Interviewer: The target is a DUF2147 domain-containing protein: MKKLGLILALMAFSCVSYAQSITEGTWWNEEKTSRVQFYEQGGKMYGKIVWLSEPTENGKPKVDKNNPKEALKSKPLMGLVFLKGFEKDGEKSWEDGTIYDPRNGKTYSSEMTLVSADQLDVRGYIGISLIGRTSEFTRYKGN

The starting minibinder is: SARDAAEARIRELAAEYIRLANSPEAGSPETQRRMQLSVEEGQRLYDKYPPNFPGNFEDDDDQ

Here is the predicted structure of the unmutated complex.
Amino acid sequence: MKKLGLILALMAFSCVSYAQSITEGTWWNEEKTSRVQFYEQGGKMYGKIVWLSEPTENGKPKVDKNNPKEALKSKPLMGLVFLKGFEKDGEKSWEDGTIYDPRNGKTYSSEMTLVSADQLDVRGYIGISLIGRTSEFTRYKGN
Amino acid sequence: SARDAAEARIRELAAEYIRLANSPEAGSPETQRRMQLSVEEGQRLYDKYPPNFPGNFEDDDDQ
């Protein structure tokens, strides 16, 4: 009886508290053309590309060719840290970060909200977040 | 490009919103209406010229 009660308590705790951290596993972007791994560094959240649906261009790895810094134009897109410096604001939101778009070489302000265990809303904006666009990242399930 | 021009305009609309929100008249109905119009126009520009954030890297149309 005591062991059954402990198992039930652990299962109930798991149901309530175990949305996995966003750093566990990887996440599809909305279009499912990339996968992103999140990690913490210096108390801030970052995201890097760990998979691309089209990883090569003209037989060579895709590079950050539109980067505004010439020295960075030859760096591969695979492994690019494009989500940077997010500060946690509560249990399910991050703010004051940036998102970099290698297609145009521009950086936008960003914030993120974990709306469920498997859905992370990533919002990009210019100036104020009221004027912006949200993309739905979904947790990668391995299949 | 048209996307660059839209983003420049969105930046102006955001700055106008902030200026109005910080003004002594921020609580007035006219100021609130102007703030709402800035947001609506900014969102219309995003809808017409959507940036490719976040994270779709497939299209190679940066010529």

Designer: All structures and binding effects here are computed, not measured, and may be mistaken.

Interviewer: Binder S38 only grazes target I131. Does S38A tend to improve or spoil binding?

Designer: It seems to do neither in the predictions, so the starting design remains the current lead. Alanine grazes the same residue, suggesting that the hydroxyl contributes little.

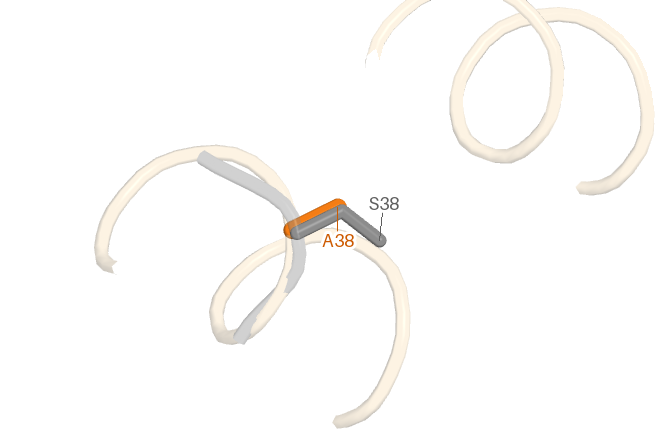
S38A is shown with the old side chain gray and the new one orange; target residues, blue in close-ups, are too distant to appear here. The close-ups each come from a single predicted structure, whose polar contacts are dashed; the text goes by what most predictions agree on, which may be fewer bonds.

Interviewer: Binder loop residue E58 touches target T33 and like-charged E54, and hydrogen-bonds to S53. Is E58K likely to strengthen binding?

Designer: No, it is predicted to be neutral and isn't kept. Lysine trades those contacts for a backbone hydrogen bond to target R103. Relief from repulsion may offset the losses.

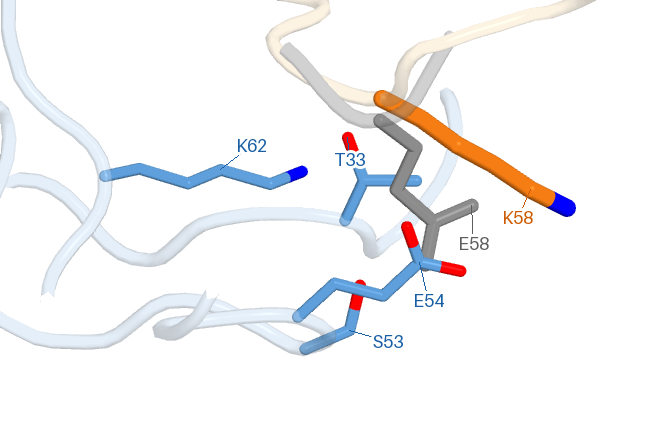
E58K is shown with target T33, S53, E54 and K62.

Interviewer: Next door, binder F57 nestles against target S34, I49, L52, F82 and P102. What would you expect from F57Y+E58D?

Designer: Probably weaker binding. Y57 lies against target K62 and L77 instead, while D58 touches target E54 and forms a salt bridge with K62. Binder G55 loses its backbone hydrogen bonds to target N29 and S34. The largely hydrophobic pocket may disfavour a hydroxyl, though neither substitution is isolated.

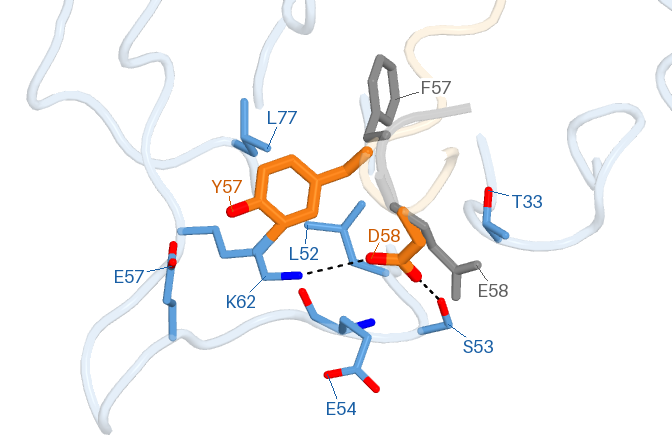
F57Y+E58D is shown with target residues including L52, E54, K62 and L77.

Interviewer: D4, in the binder's first helix, forms a salt bridge with target K106. What's the verdict on D4L?

Designer: Unfavourable, with weaker predicted binding. No reliable pose emerges, so the missing charge pairing is only a plausible explanation.

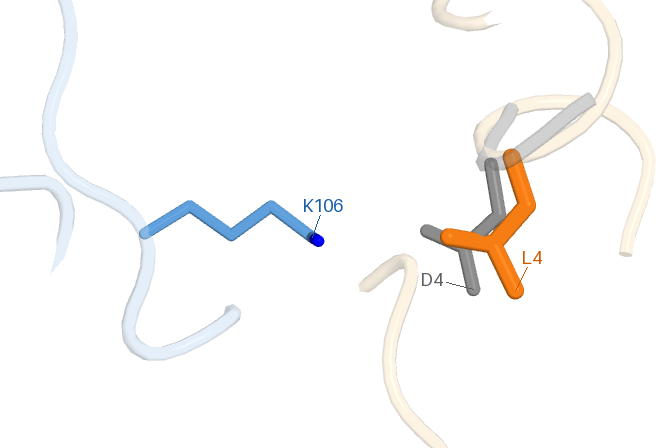
D4L is shown with target K106.

Interviewer: Back to binder E58, beside target T33, S53 and E54. Is E58S beneficial, detrimental or neutral?

Designer: Neutral, as modelled, so the current lead stays. Serine merely brushes target K62. With lysine also tolerated, the glutamate's contacts look dispensable.

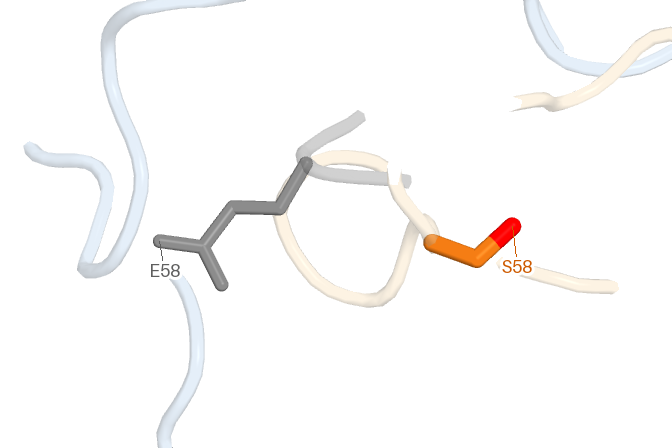
E58S is shown with the old binder laid onto the new pose and no target residue near enough to draw.

Interviewer: D4H again replaces the binder's partner for target K106. Would skipping it mean missing a better binder?

Designer: No, predicted binding declines, and the pose is again uncertain. Neither leucine nor histidine supplies a negative charge, which suggests that the aspartate's charge matters.

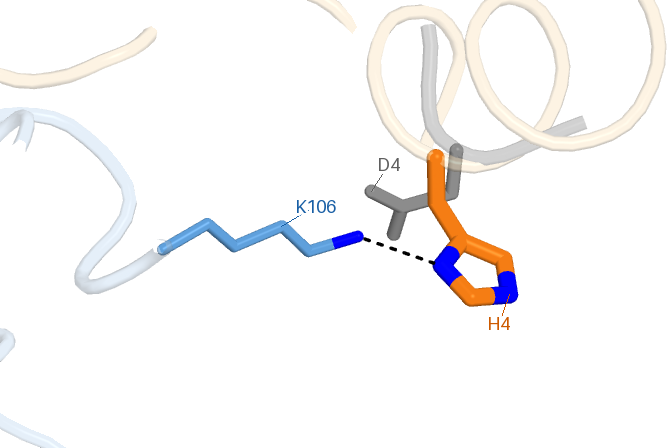
D4H is shown with target K106.

Interviewer: Q43, in the binder's second helix, hydrogen-bonds to the backbone of target G132, while binder loop residue D59 skims target R103. Does Q43F+D59E improve or spoil binding?

Designer: It tends to spoil it in the predictions. F43 makes only glancing contact with target R123, L130, I131 and G132. E59 forms a salt bridge with target K65 but approaches the target's like-charged E57. Losing glutamine's hydrogen bond may be the cost, although this step cannot separate the two substitutions.

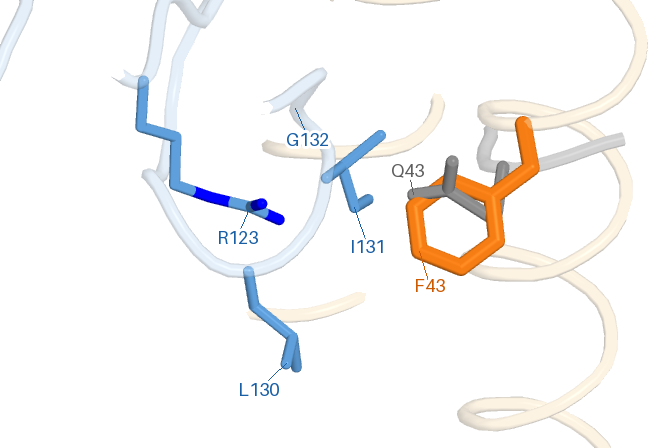
Q43F is shown with target R123, L130, I131 and G132.

Interviewer: In the binder's first helix, A14 rests against target G127, and loop residue D59 again skims target R103. Is A14N+D59S likely to strengthen binding?

Designer: No, it is predicted to weaken it greatly. There is no dependable pose to inspect. Asparagine may be too large and polar for that close approach to the target loop, but D59S could contribute.

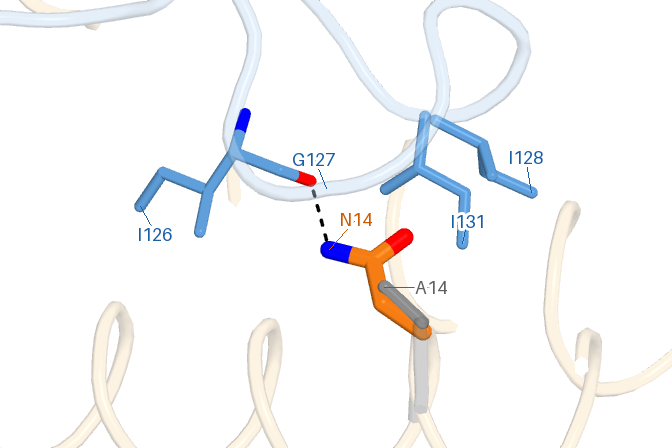
A14N is shown with target I126, G127, I128 and I131.

Interviewer: Binder loop residue N56 touches target E31 and hydrogen-bonds to T33. What would you expect N56T to do to binding?

Designer: Probably weaken it. Threonine scarcely reaches either residue, and the neighbouring contacts rearrange: binder G55 gains a hydrogen bond to target T33 but loses one to S34, and binder F57 loses target F82. A side chain branched near the backbone may suit this loop poorly.

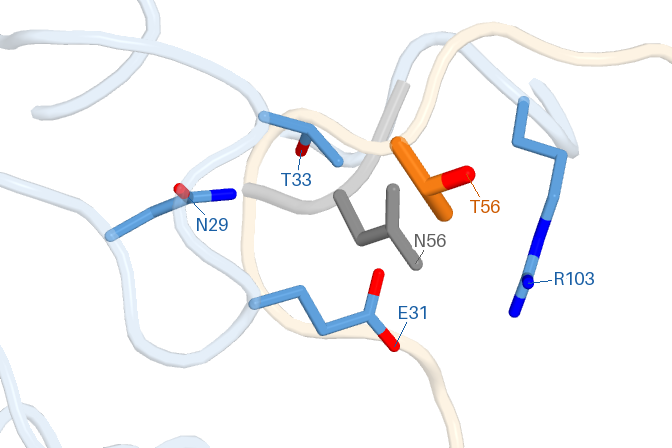
N56T is shown with target N29, E31, T33 and R103.

Interviewer: Y46, in the binder's second helix, hydrogen-bonds to the backbone of target I126 and touches I131 and G132. Binder loop residue N52 touches target R103. What's the verdict on Y46F+N52Y?

Designer: Very favourable: predicted binding improves greatly, and this becomes the current lead. F46 lies against target I126, I131, G132 and R133, while Y52 reaches target D101, Y108 and G124. The binder's first helix also gains contacts with target I128 and I131. Broader packing probably outweighs the lost hydrogen bond, but the credit belongs to the pair.

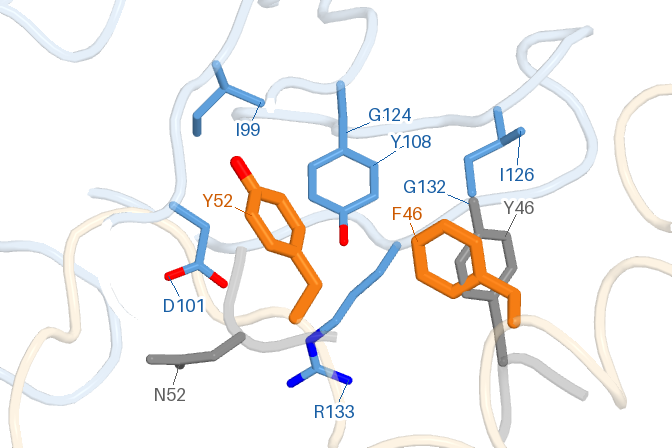
Y46F+N52Y is shown with target residues including D101, Y108, G124, I126 and R133.

Interviewer: Binder I10, in the first helix, shares target I126 and I131 with that new F46. Choose a label for I10L+F46M: beneficial, detrimental or neutral.

Designer: Strongly detrimental, as predicted. M46 keeps the ring's partners, but L10 loses target I131 and the pose shifts. Binder Y52 loses target Y108, and binder P54 loses target I99 and F137. Both substitutions remain hydrophobic, so shape probably matters at one or both positions.

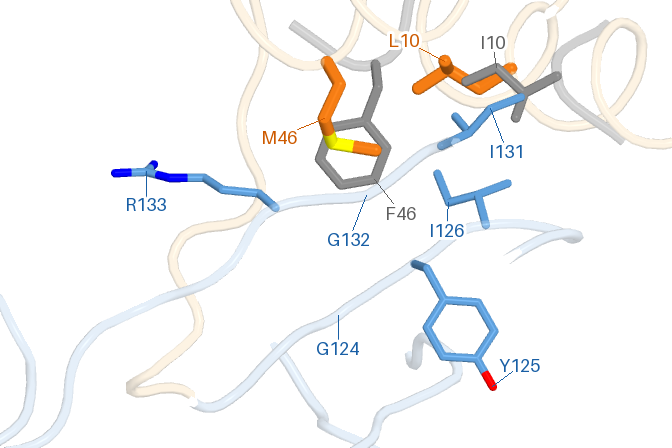
I10L+F46M is shown with target residues including I126, I131, G132 and R133.

Interviewer: In the current lead, loop residue P50 makes no consistent target contact. Would dropping P50F mean missing a better binder?

Designer: Yes, it is predicted to bind better, and it joins the current lead. F50 settles against target K106, Y108 and I126. Binder F46 gains target Y108 and binder D47 forms a salt bridge with target R133, although binder E7 loses its hydrogen bond to target Y108. The new ring probably covers nonpolar surface that proline leaves open.

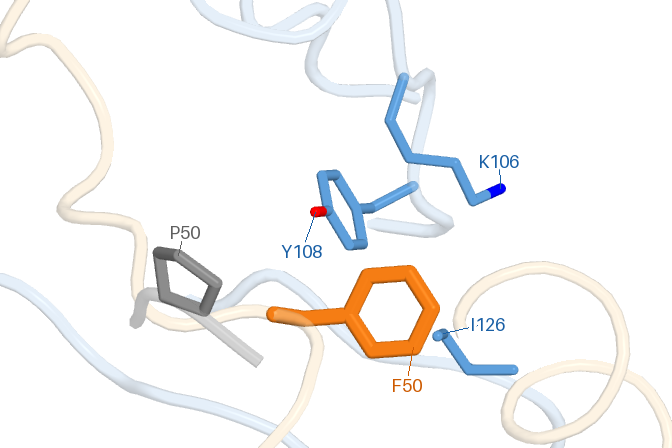
P50F is shown with target K106, Y108 and I126, with the old binder laid onto the new pose.

Interviewer: Binder Q43 still hydrogen-bonds to the backbone of target G132. Does Q43S tend to improve or spoil binding?

Designer: It is predicted to spoil it. Serine only brushes target L130 and I131, and seems too short to make that bond. Phenylalanine also loses it, so both reach and polarity appear to count.

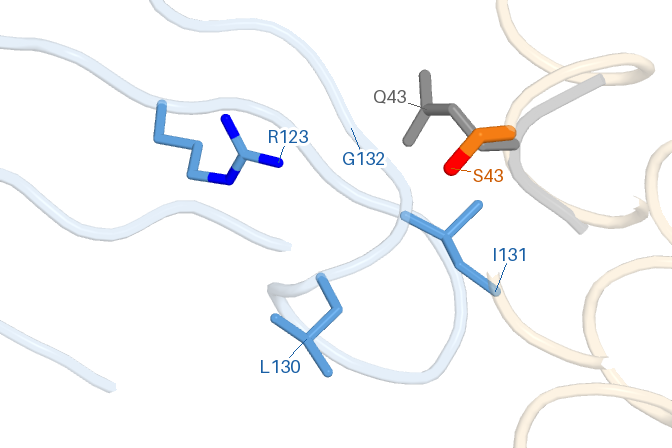
Q43S is shown with target R123, L130, I131 and G132.

Interviewer: Binder Y52 now makes a backbone hydrogen bond to target R133, and F57 sits against target S34, I49, F82 and P102. Is Y52F+F57Q likely to strengthen binding?

Designer: No, the prediction is neutral, so neither is kept. The pose shifts, with F52 against target I99, Y108, G124 and R133, and Q57 finding no lasting partner. Packing at binder position 52 may compensate for the vacated pocket, or F57 may matter less than its contacts suggest.

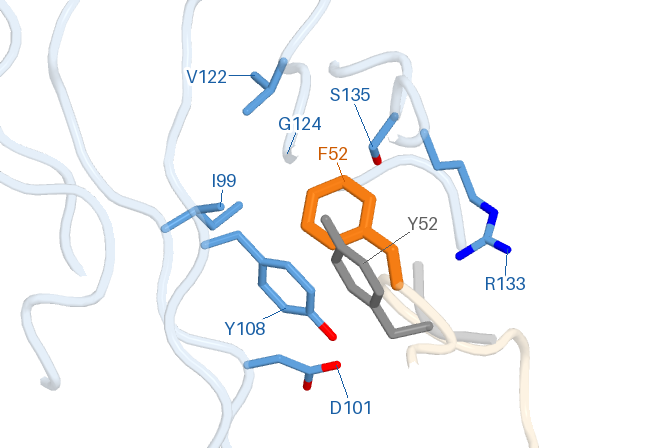
Y52F is shown with target residues including I99, Y108, G124 and R133.

Interviewer: Y17, in the binder's first helix, leans on target I128 and L130. What would you expect Y17H to do to binding, if anything?

Designer: Probably nothing, and the current lead stands. Histidine keeps both contacts, so a smaller, more polar ring apparently suffices.

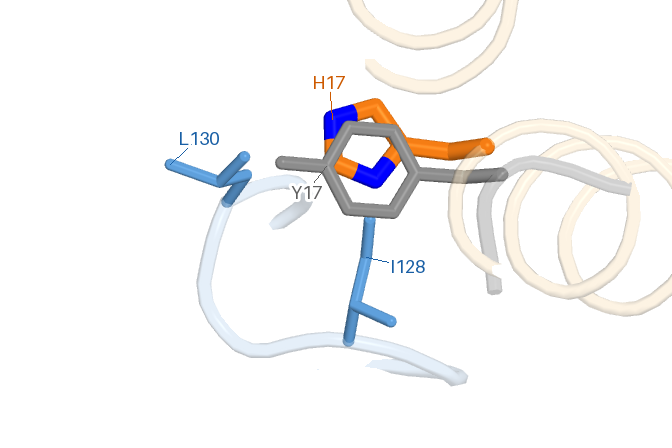
Y17H is shown with target I128 and L130.

Interviewer: Return to binder Y52, bonded to target R133, and F57, in the pocket around target I49 and F82. What's the verdict on Y52F+F57M?

Designer: Neutral. Predicted binding is about the same, and the pair isn't adopted. F52 keeps the backbone bond and touches target I99, Y108, R123, G124 and R133. M57 meets target I49, L52, L77 and P102, so a flexible hydrophobic chain may stand in for the ring.

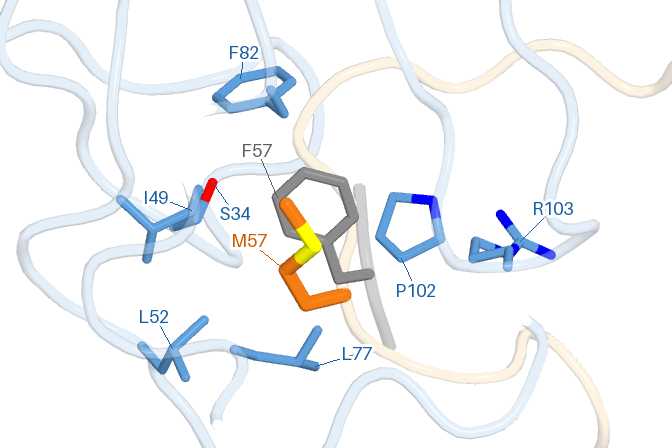
F57M is shown with target residues including I49, L52, L77 and P102.

Interviewer: Which design comes out best overall?

Designer: The one carrying Y46F+P50F+N52Y, predicted to bind far better than the start, with a confidently modelled interface: SARDAAEARIRELAAEYIRLANSPEAGSPETQRRMQLSVEEGQRLFDKYFPYFPGNFEDDDDQ

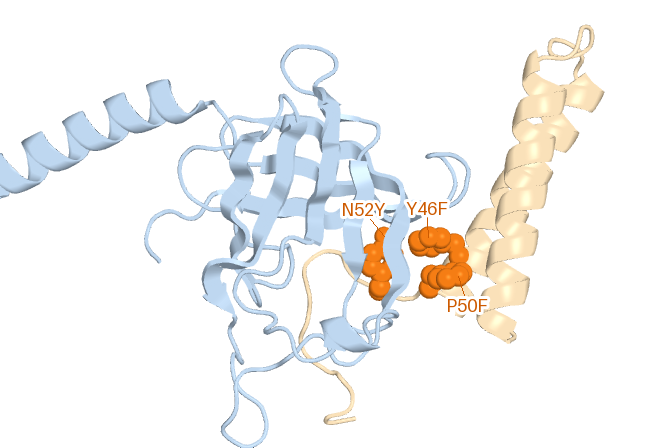
The final complex shows the target in pale blue and the binder in pale orange, with Y46F+P50F+N52Y as orange spheres.

Interviewer: What does this target want from a binder?

Designer: The predictions favour aromatic side chains at binder positions 46, 50 and 52, around target Y108, I126 and R133. Along the target's hydrophobic loop from I126 to I131, they favour keeping binder I10, a small A14 and a ring at 17, though 10 and 14 change only in paired substitutions.

They also favour binder Q43 for reaching the target's G132 backbone, and N56 for bonding to target T33. Binder D4 is preferred in the starting design, although its salt bridge is absent from the final interface. Phenylalanine or methionine at binder position 57 occupies the pocket by target I49, but glutamine is tolerated alongside Y52F. Binder positions 38 and 58 show little effect from the single substitutions tried.

The predictions argue against removing the hydrogen bonds at 43 and 56, probably against crowding position 14, and against assuming that one hydrophobic shape can replace another at 10 and 46.